Side-chain substitutions in a minibinder for an Erythrobacteraceae protein

The target is an endonuclease/exonuclease/phosphatase domain-containing protein from Erythrobacteraceae.

Target sequence: MQLTFASYNIHKAVGIDRRRDPGRILAVIAEMEADVVALQEVDIRIGTRASVLDRVAIAEMGYQVASRPTRPASLGWHGNALLVRQGIEVIDVEADDLPRIEPRGAVRARINADGHEICVTGMHLDLSGLRRKRQFAHVCNASRAPGLPAVMMGDCNEWLRPIGGELGLAAHWNVVDPGHSFPSRRPVLSLDRMMHTPHWQVMEARVHATALSRQASDHLPIRATLALD

Starting binder sequence: MSIAEQIRRNRAYLRFLQELIRQADRDIAETARRLAEARAALRRSGGAREDRERVEYLADSLAQLRYEQDMLRRGARITAERIARLERMQ

Structure prediction before any mutation:
């Protein structure tokens, strides 16, 4: 069984032209043809913290939203949401309320795909090195706690591998290295990461770089196809 | 890849990041200058909408350039630390 995972910091749908255009973001998501997409920065940070993406448009693209919204108008939890292809069962969703983490967080879902129960985590980590390490350790432990095949992905604000090795977590997680994702205009840094438990085999991984994705956000998406048994 | 090859590749990458940081210095300075000019124009027009929009655009552009440079500086620091660790392994 294979699934395609993607992670995309959408920068509140603001492109390199400084214009907010959710339509470009949705088009990039469609280009990736992923089964699960972890999104970061999906909500405006002020006022009602409203989603920049239309839930009806997401559903029309064949996705369901796995999230715990920060506010009623929000799509995500501190800007983090998971999109899961319709037909895959979402069993539950948890939001990680990490101590002293604002505006950063993580969303974790248990899903059932073709009889396989899987733990998927989308995250957006702090810029602070000390807080980032604690956040990462917490997300690693929480994602492994169910004892399931697991994938974590998101904007880690960390581009040296492996983050987990510093905290003794490297034996439990393999890092996917898709390449440079930031800044989208001239990618030179690998801020966006994906990691998986040893259950998975990497079939393909890349930065999703197209004419559209280079314009739509200051990050490029990353994607990978992973296989179980 | 040998440790020596890893060091050489990381040093080349570090030099590249440092050049991009210097390019960002120049872009930040130019954008800051344009923003100051735009703010002066906004004061002269008494708040005309076109002038407010230009100030907002330049302020957003400057903030983005500074953010991107901060990320490049973090990248350079971590790359330098990686080189030091590799050198200790030789």
């Amino acid at each position: 069984m294979q699934l395609t995972f993607a992670s995309y910091n959408i920068h509140k749908a603001v492109g390199i032209d400084r214009r907010r255009d959710p339509g470009r973001i949705l088009a990039v998501i469609a280009e990736m043809e992923a089964d699960v997409v972890a999104l970061q920065e999906v909500d405006i940070r002020i006022g009602t913290r409203a989603s920049v993406l239309d839930r009806v448009a997401i559903a029309e693209m064949g996705y369901q939203v796995a999230s715990r919204p920060t506010r009623p108008a929000s799509l995500g939890w501190h800007g983090n949401a998971l999109l899961v292809r319709q037909g895959i069962e979402v069993i539950d969703v948890e939001a990680d309320d990490l101590p002293r983490i604002e505006p950063r967080g993580a969303v974790r879902a248990r899903i059932n795909a073709d009889g396989h129960e899987i733990c998927v985590t989308g995250m957006h980590l702090d810029l602070s090195g000390l807080r980032r390490k604690r956040q990462f350790a917490h997300v690693c432990n929480a994602s492994r706690a169910p004892g399931l095949p697991a994938v974590m992905m998101g904007d880690c604000n960390e581009w040296l591998r492996p983050i987990g090795g510093e905290l003794g977590l490297a034996a439990h997680w393999n890092v996917v290295d898709p390449g440079h994702s930031f800044p989208s205009r001239r990618p030179v840094l690998s801020l966006d990461r994906m990691m998986h438990t040893p259950h998975w085999q990497v079939m393909e991984a890349r930065v999703h770089a197209t004419a559209l994705s280079r314009q739509a956000s200051d990050h490029l998406p990353i994607r990978a196809t992973l296989a179980l048994d | 890849m040998s440790i020596a090859e890893q060091i050489r590749r990381n040093r080349a990458y570090l030099r590249f990041l440092q050049e991009l940081i210097r390019q960002a210095d120049r872009d930040i300075a130019e954008t800051a200058r344009r923003l100051a000019e735009a703010r002066a124009a906004l004061r002269r027009s008494g708040g005309a909408r076109e002038d407010r929009e230009r100030v907002e655009y330049l302020a957003d552009s400057l903030a983005q350039l500074r953010y991107e440079q901060d990320m490049l500086r973090r990248g350079a620091r971590i790359t330098a630390e990686r080189i030091a660790r590799l050198e200790r392994m030789q």

Every structure and binding verdict here comes from prediction, not measurement.

Step 1. For the A76L variant, we'd expect binding to be far weaker than for the starting design, our first baseline. A76, on the binder's second helix, has no consistent contact with the target, yet with leucine there the binder can no longer be placed reliably. The contacts don't explain this, though a larger side chain might disturb the binder's own packing. A76 stays.

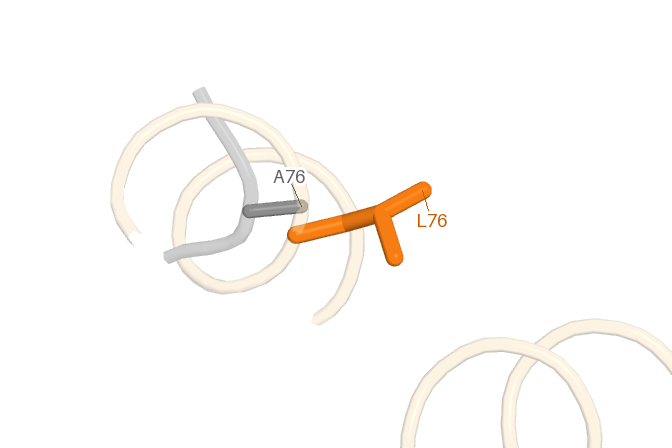
A76L, with the old side chain in gray and the new one in orange; target residues, blue in the close-ups, are too distant to be drawn here. Each close-up shows one of several predicted models, with close polar atoms joined by dashes; a bond that most other predictions lack is treated as absent in the text.

Step 2. The predicted effect of G75K, also on helix 2, is sharply reduced target engagement. The glycine only grazes the target's W159 and L189, and the lysine variant has no dependable binding geometry. Glycine probably leaves room for the helix to approach these hydrophobic residues, where a long, charged side chain would fit poorly. The baseline keeps G75.

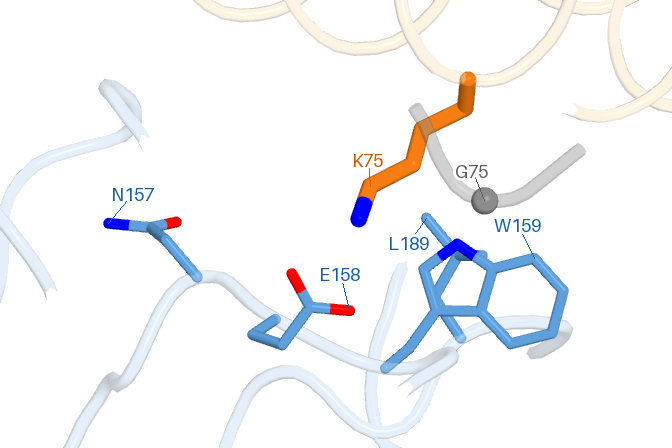
G75K beside target residues N157, E158, W159 and L189.

Step 3. The L17V substitution, on helix 1, is predicted to reduce affinity greatly. Leucine rests against the target's V188, whereas valine yields no convincing complex. Both are hydrophobic, but valine is shorter and its beta branching suits a helix less well, so either reach or helix stability could be at fault. L17 is retained.

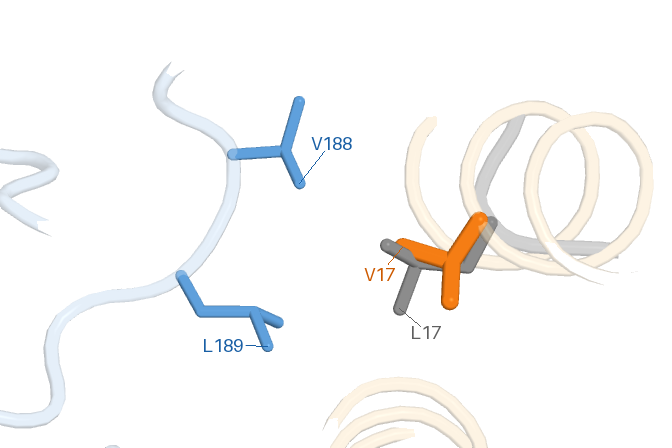
L17V laid onto the earlier design's pose, with target residues V188 and L189.

Step 4. For Q23Y, further along helix 1, the computed verdict is detrimental. Glutamine makes only glancing contact with the target's R186, and with tyrosine the binder's placement becomes uncertain. A rigid aromatic ring may be harder to accommodate there than a flexible amide. The baseline is unchanged.

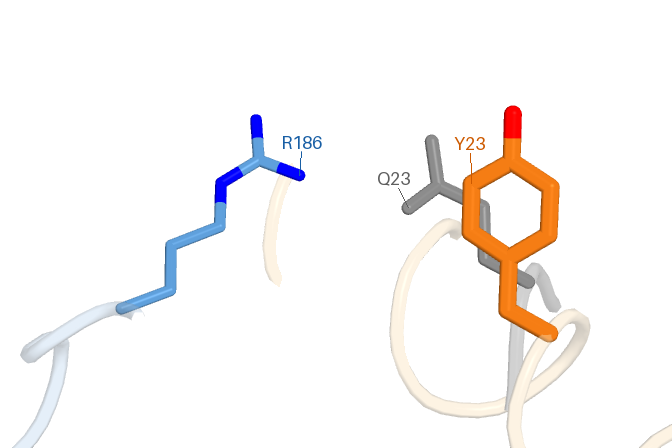
Q23Y next to target residue R186.

Step 5. Modelled binding after I78A, on helix 2, is far stronger. Isoleucine lies against the target's W159, while the smaller alanine meets both W159 and L160. The binder's R74 also no longer sits near the target's R132, removing a close pairing of positive charges. A plausible reading is that isoleucine is too bulky and alanine lets the helix settle against this loop. I78A joins the baseline.

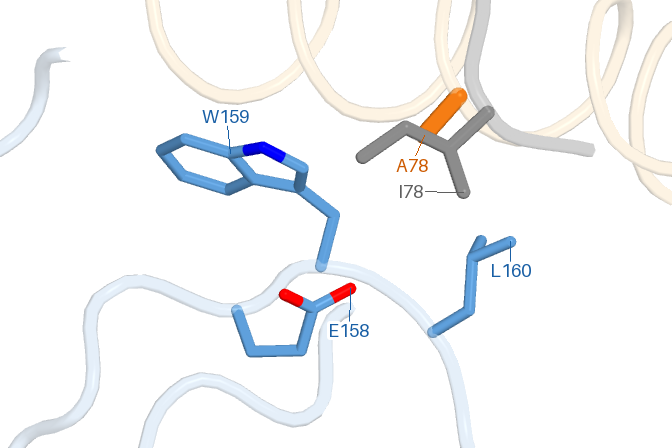
I78A with target residues E158, W159 and L160.

Step 6. With Q23E, we'd expect binding on par with the new baseline. In that baseline, Q23 hydrogen-bonds to the target's R186, and glutamate turns this into a salt bridge. Opposite charges attract, but they also give up favorable contact with water when they pair, which may cancel the gain. Q23 stays.

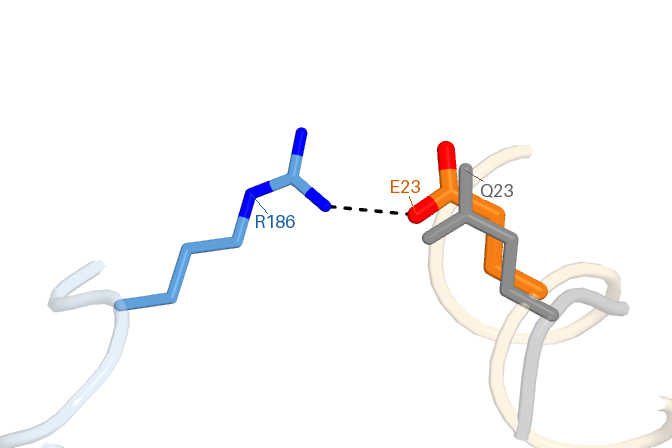
Q23E alongside target residue R186.

Step 7. The computed effect of R74M, on helix 2, is to leave engagement comparable to the baseline. Arginine donates a hydrogen bond to the backbone of the target's L127 and leans on W159. Methionine loses the bond but keeps the tryptophan contact, and the binder's L20 picks up a contact with the target's R186. The hydrogen bond seems to be dispensable, or at least replaceable. The substitution is not carried forward.

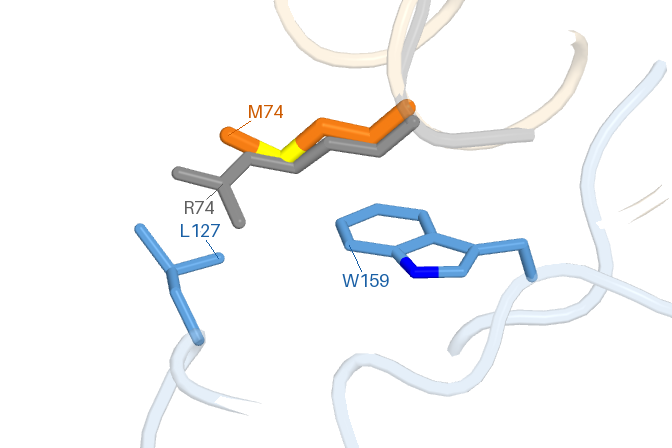
R74M with target residues L127 and W159.

Step 8. The E68V substitution, on helix 2, is predicted to cut affinity severely. Glutamate sits against the target's F182 and P183 and forms a salt bridge with R185. With valine, no trustworthy bound arrangement emerges. Losing both the charge and the reach is a likely cause, although this step can't separate the two. E68 remains.

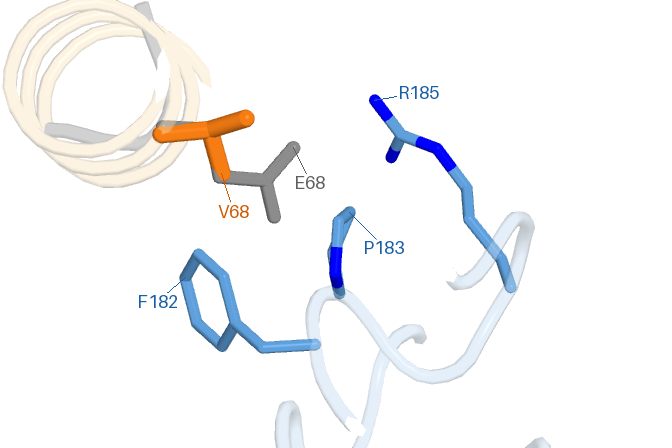
E68V laid onto the earlier design's pose, with target residues F182, P183 and R185.

Step 9. For G75I, the modelled verdict is strongly detrimental. Glycine skims the target's W159, L160 and L189, while isoleucine contacts L191 and the binder moves to a different pose. New contacts form between binder Y13 and target W159, binder L17 and target L189, and binder A63 and target R18. In exchange, the binder loses the hydrogen bond from Y13 to the target's V188 backbone, the packing of Y57 against R18, and the hydrogen bond from Q64 to D218. Taken with G75K, this suggests a shortage of space, since a charged and a hydrophobic side chain both fare badly. G75 stays.

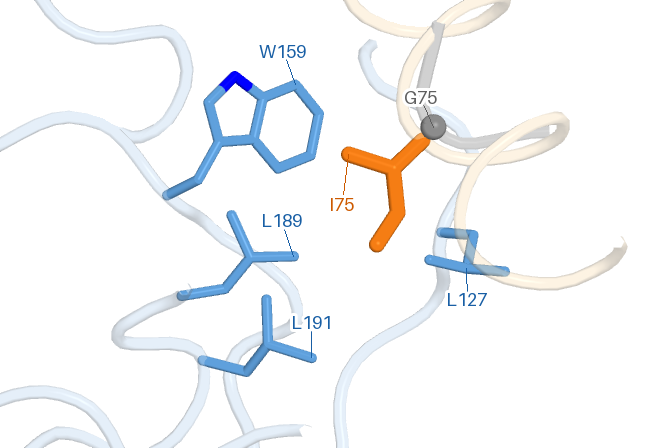
G75I with the old binder laid onto the new pose, showing target residues L127, W159, L189 and L191.

Step 10. Predicted binding after R74K is weaker. Lysine keeps the contact with the target's W159 and loses the hydrogen bond to the L127 backbone. Elsewhere, the binder's M71 gains a backbone hydrogen bond to W159, while A78 loses its contact with that residue. Methionine gives up the same L127 bond without a predicted penalty, so that loss alone is a poor explanation. The altered packing around W159 is a better candidate. The baseline keeps R74.

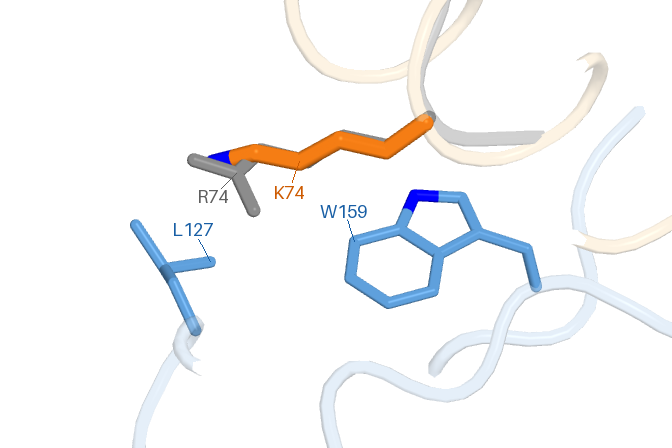
R74K with target residues L127 and W159.

Step 11. For the Q64N variant, on helix 2, we'd expect weaker binding than the baseline's. Glutamine lies along the target's R18 and hydrogen-bonds to D218. Asparagine loses that bond and hardly reaches R18, and the binder's M71 also loses contact with the target's W159. The amide group is the same but sits on a chain one carbon shorter, so length appears to matter. Q64 is retained.

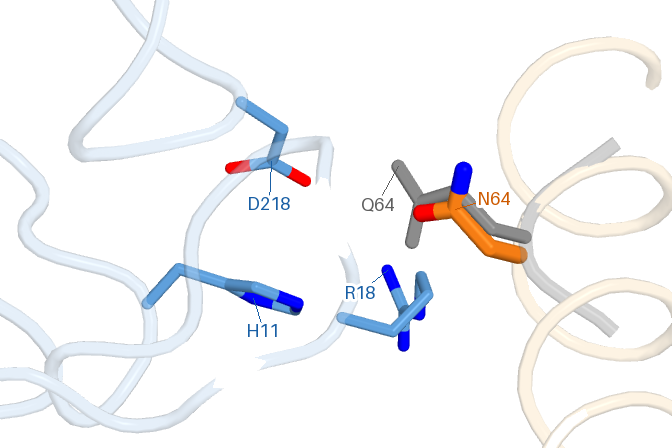
Q64N among target residues H11, R18 and D218.

Step 12. The effect of L72I, on helix 2, is to leave predicted engagement about where it is. Leucine brushes the target's V188 and L189. Isoleucine makes fuller contact with V188, and the binder's M71 gains a contact with the target's L191. The position seems to accept either isomer, and the extra contacts bring no clear benefit. L72 stays.

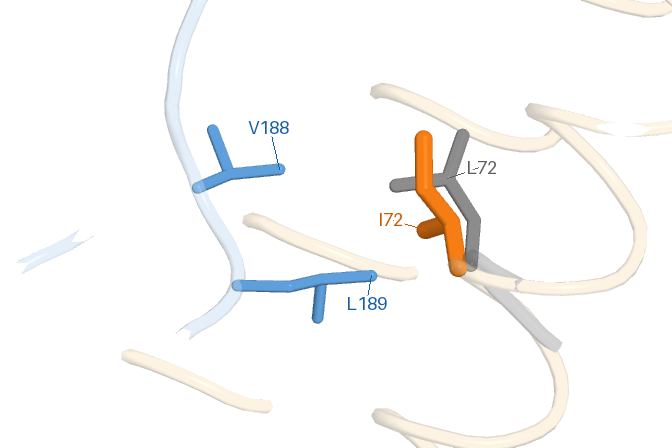
L72I beside target residues V188 and L189.

Step 13. The L20A substitution, on helix 1, enhances predicted affinity. Alanine preserves leucine's contact with the target's V188, and a salt bridge appears elsewhere, between the binder's D60 and the target's R18. The benefit may be indirect, with the smaller side chain letting the binder sit in a way that brings those charges together. L20A is carried forward alongside I78A.

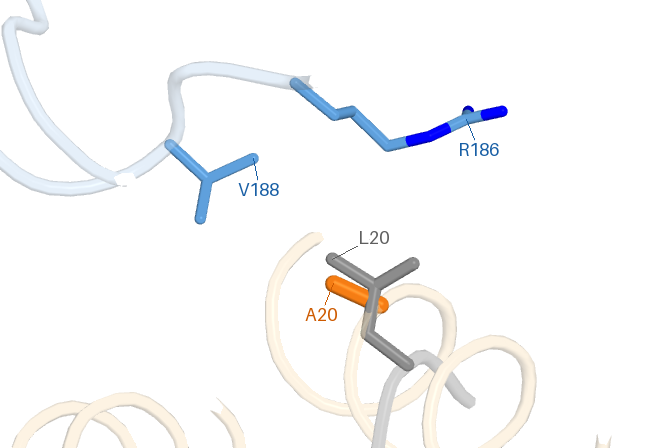
L20A with target residues R186 and V188.

Step 14. For M71W, on helix 2, the computed verdict is heavily detrimental. Methionine fits against the target's L127, W159 and F182. Tryptophan keeps L127 and F182 and adds N157 and L191, but gives up W159. A flexible methionine probably conforms to this surface better than a large, rigid ring, even one that touches more of it. M71 remains.

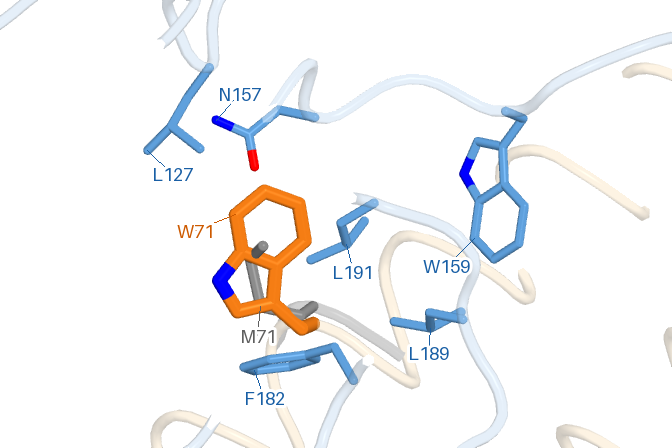
M71W among target residues L127, N157, W159, F182, L189 and L191.

Step 15. Binding after S61L, on helix 2, is predicted to be stronger. Serine scarcely reaches the target's R18, whereas leucine packs against it. Arginine has a hydrocarbon stem below its charged tip, which may give leucine a useful surface to cover. Leucine's greater preference for a helix could help too. S61L is kept.

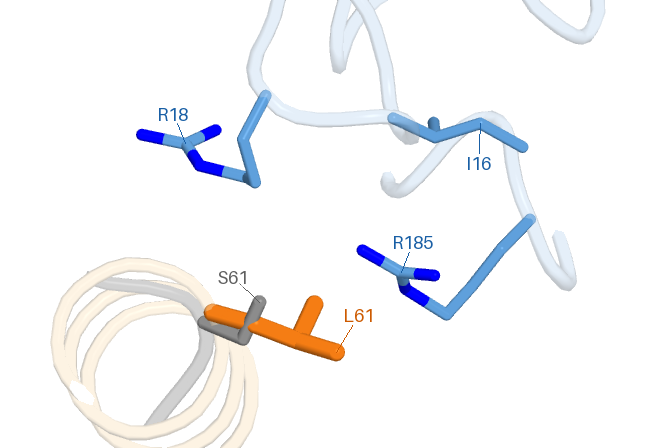
S61L with target residues I16, R18 and R185.

The best design overall carries L20A, S61L and I78A. It is predicted to bind far more strongly than the starting design, and its interface is modelled with confidence.

Final binder sequence: MSIAEQIRRNRAYLRFLQEAIRQADRDIAETARRLAEARAALRRSGGAREDRERVEYLADLLAQLRYEQDMLRRGARATAERIARLERMQ

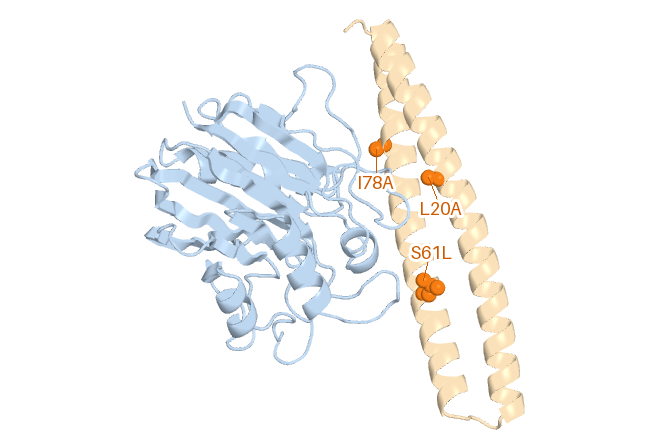
The whole final complex, with the target in pale blue, the binder in pale orange and the side chains changed by L20A, S61L and I78A as orange spheres.

So what does this target want from a binder? The predictions favor helices that lie close against its loops, with hydrophobic side chains sized to fit. On helix 1, the binder's Y13, F16, L17 and A20 gather around the target's V188, with Y13 hydrogen-bonding to its backbone. Position 17 prefers leucine to valine. On helix 2, a flexible methionine at 71 suits the target's L127, W159 and F182, position 72 takes leucine or isoleucine, and position 74 does better against W159 with arginine or methionine than with lysine. Small residues matter as well: the predictions favor alanine at 20 and, especially, glycine at 75 and alanine at 78, beside the target's W159 and L160.

Around the target's charged residues, the favored binder has glutamate at 68 to pair with R185 and glutamine at 64 to reach D218. The target's R18 is met by both a salt bridge from binder D60 and packing from binder Y57 and L61. Binder position 23, facing the target's R186, accepts glutamine or glutamate. The changes to avoid, by these predictions, are added bulk at binder positions 71, 75, 76 and 78, tyrosine at 23, and shorter side chains at 17, 64 and 68.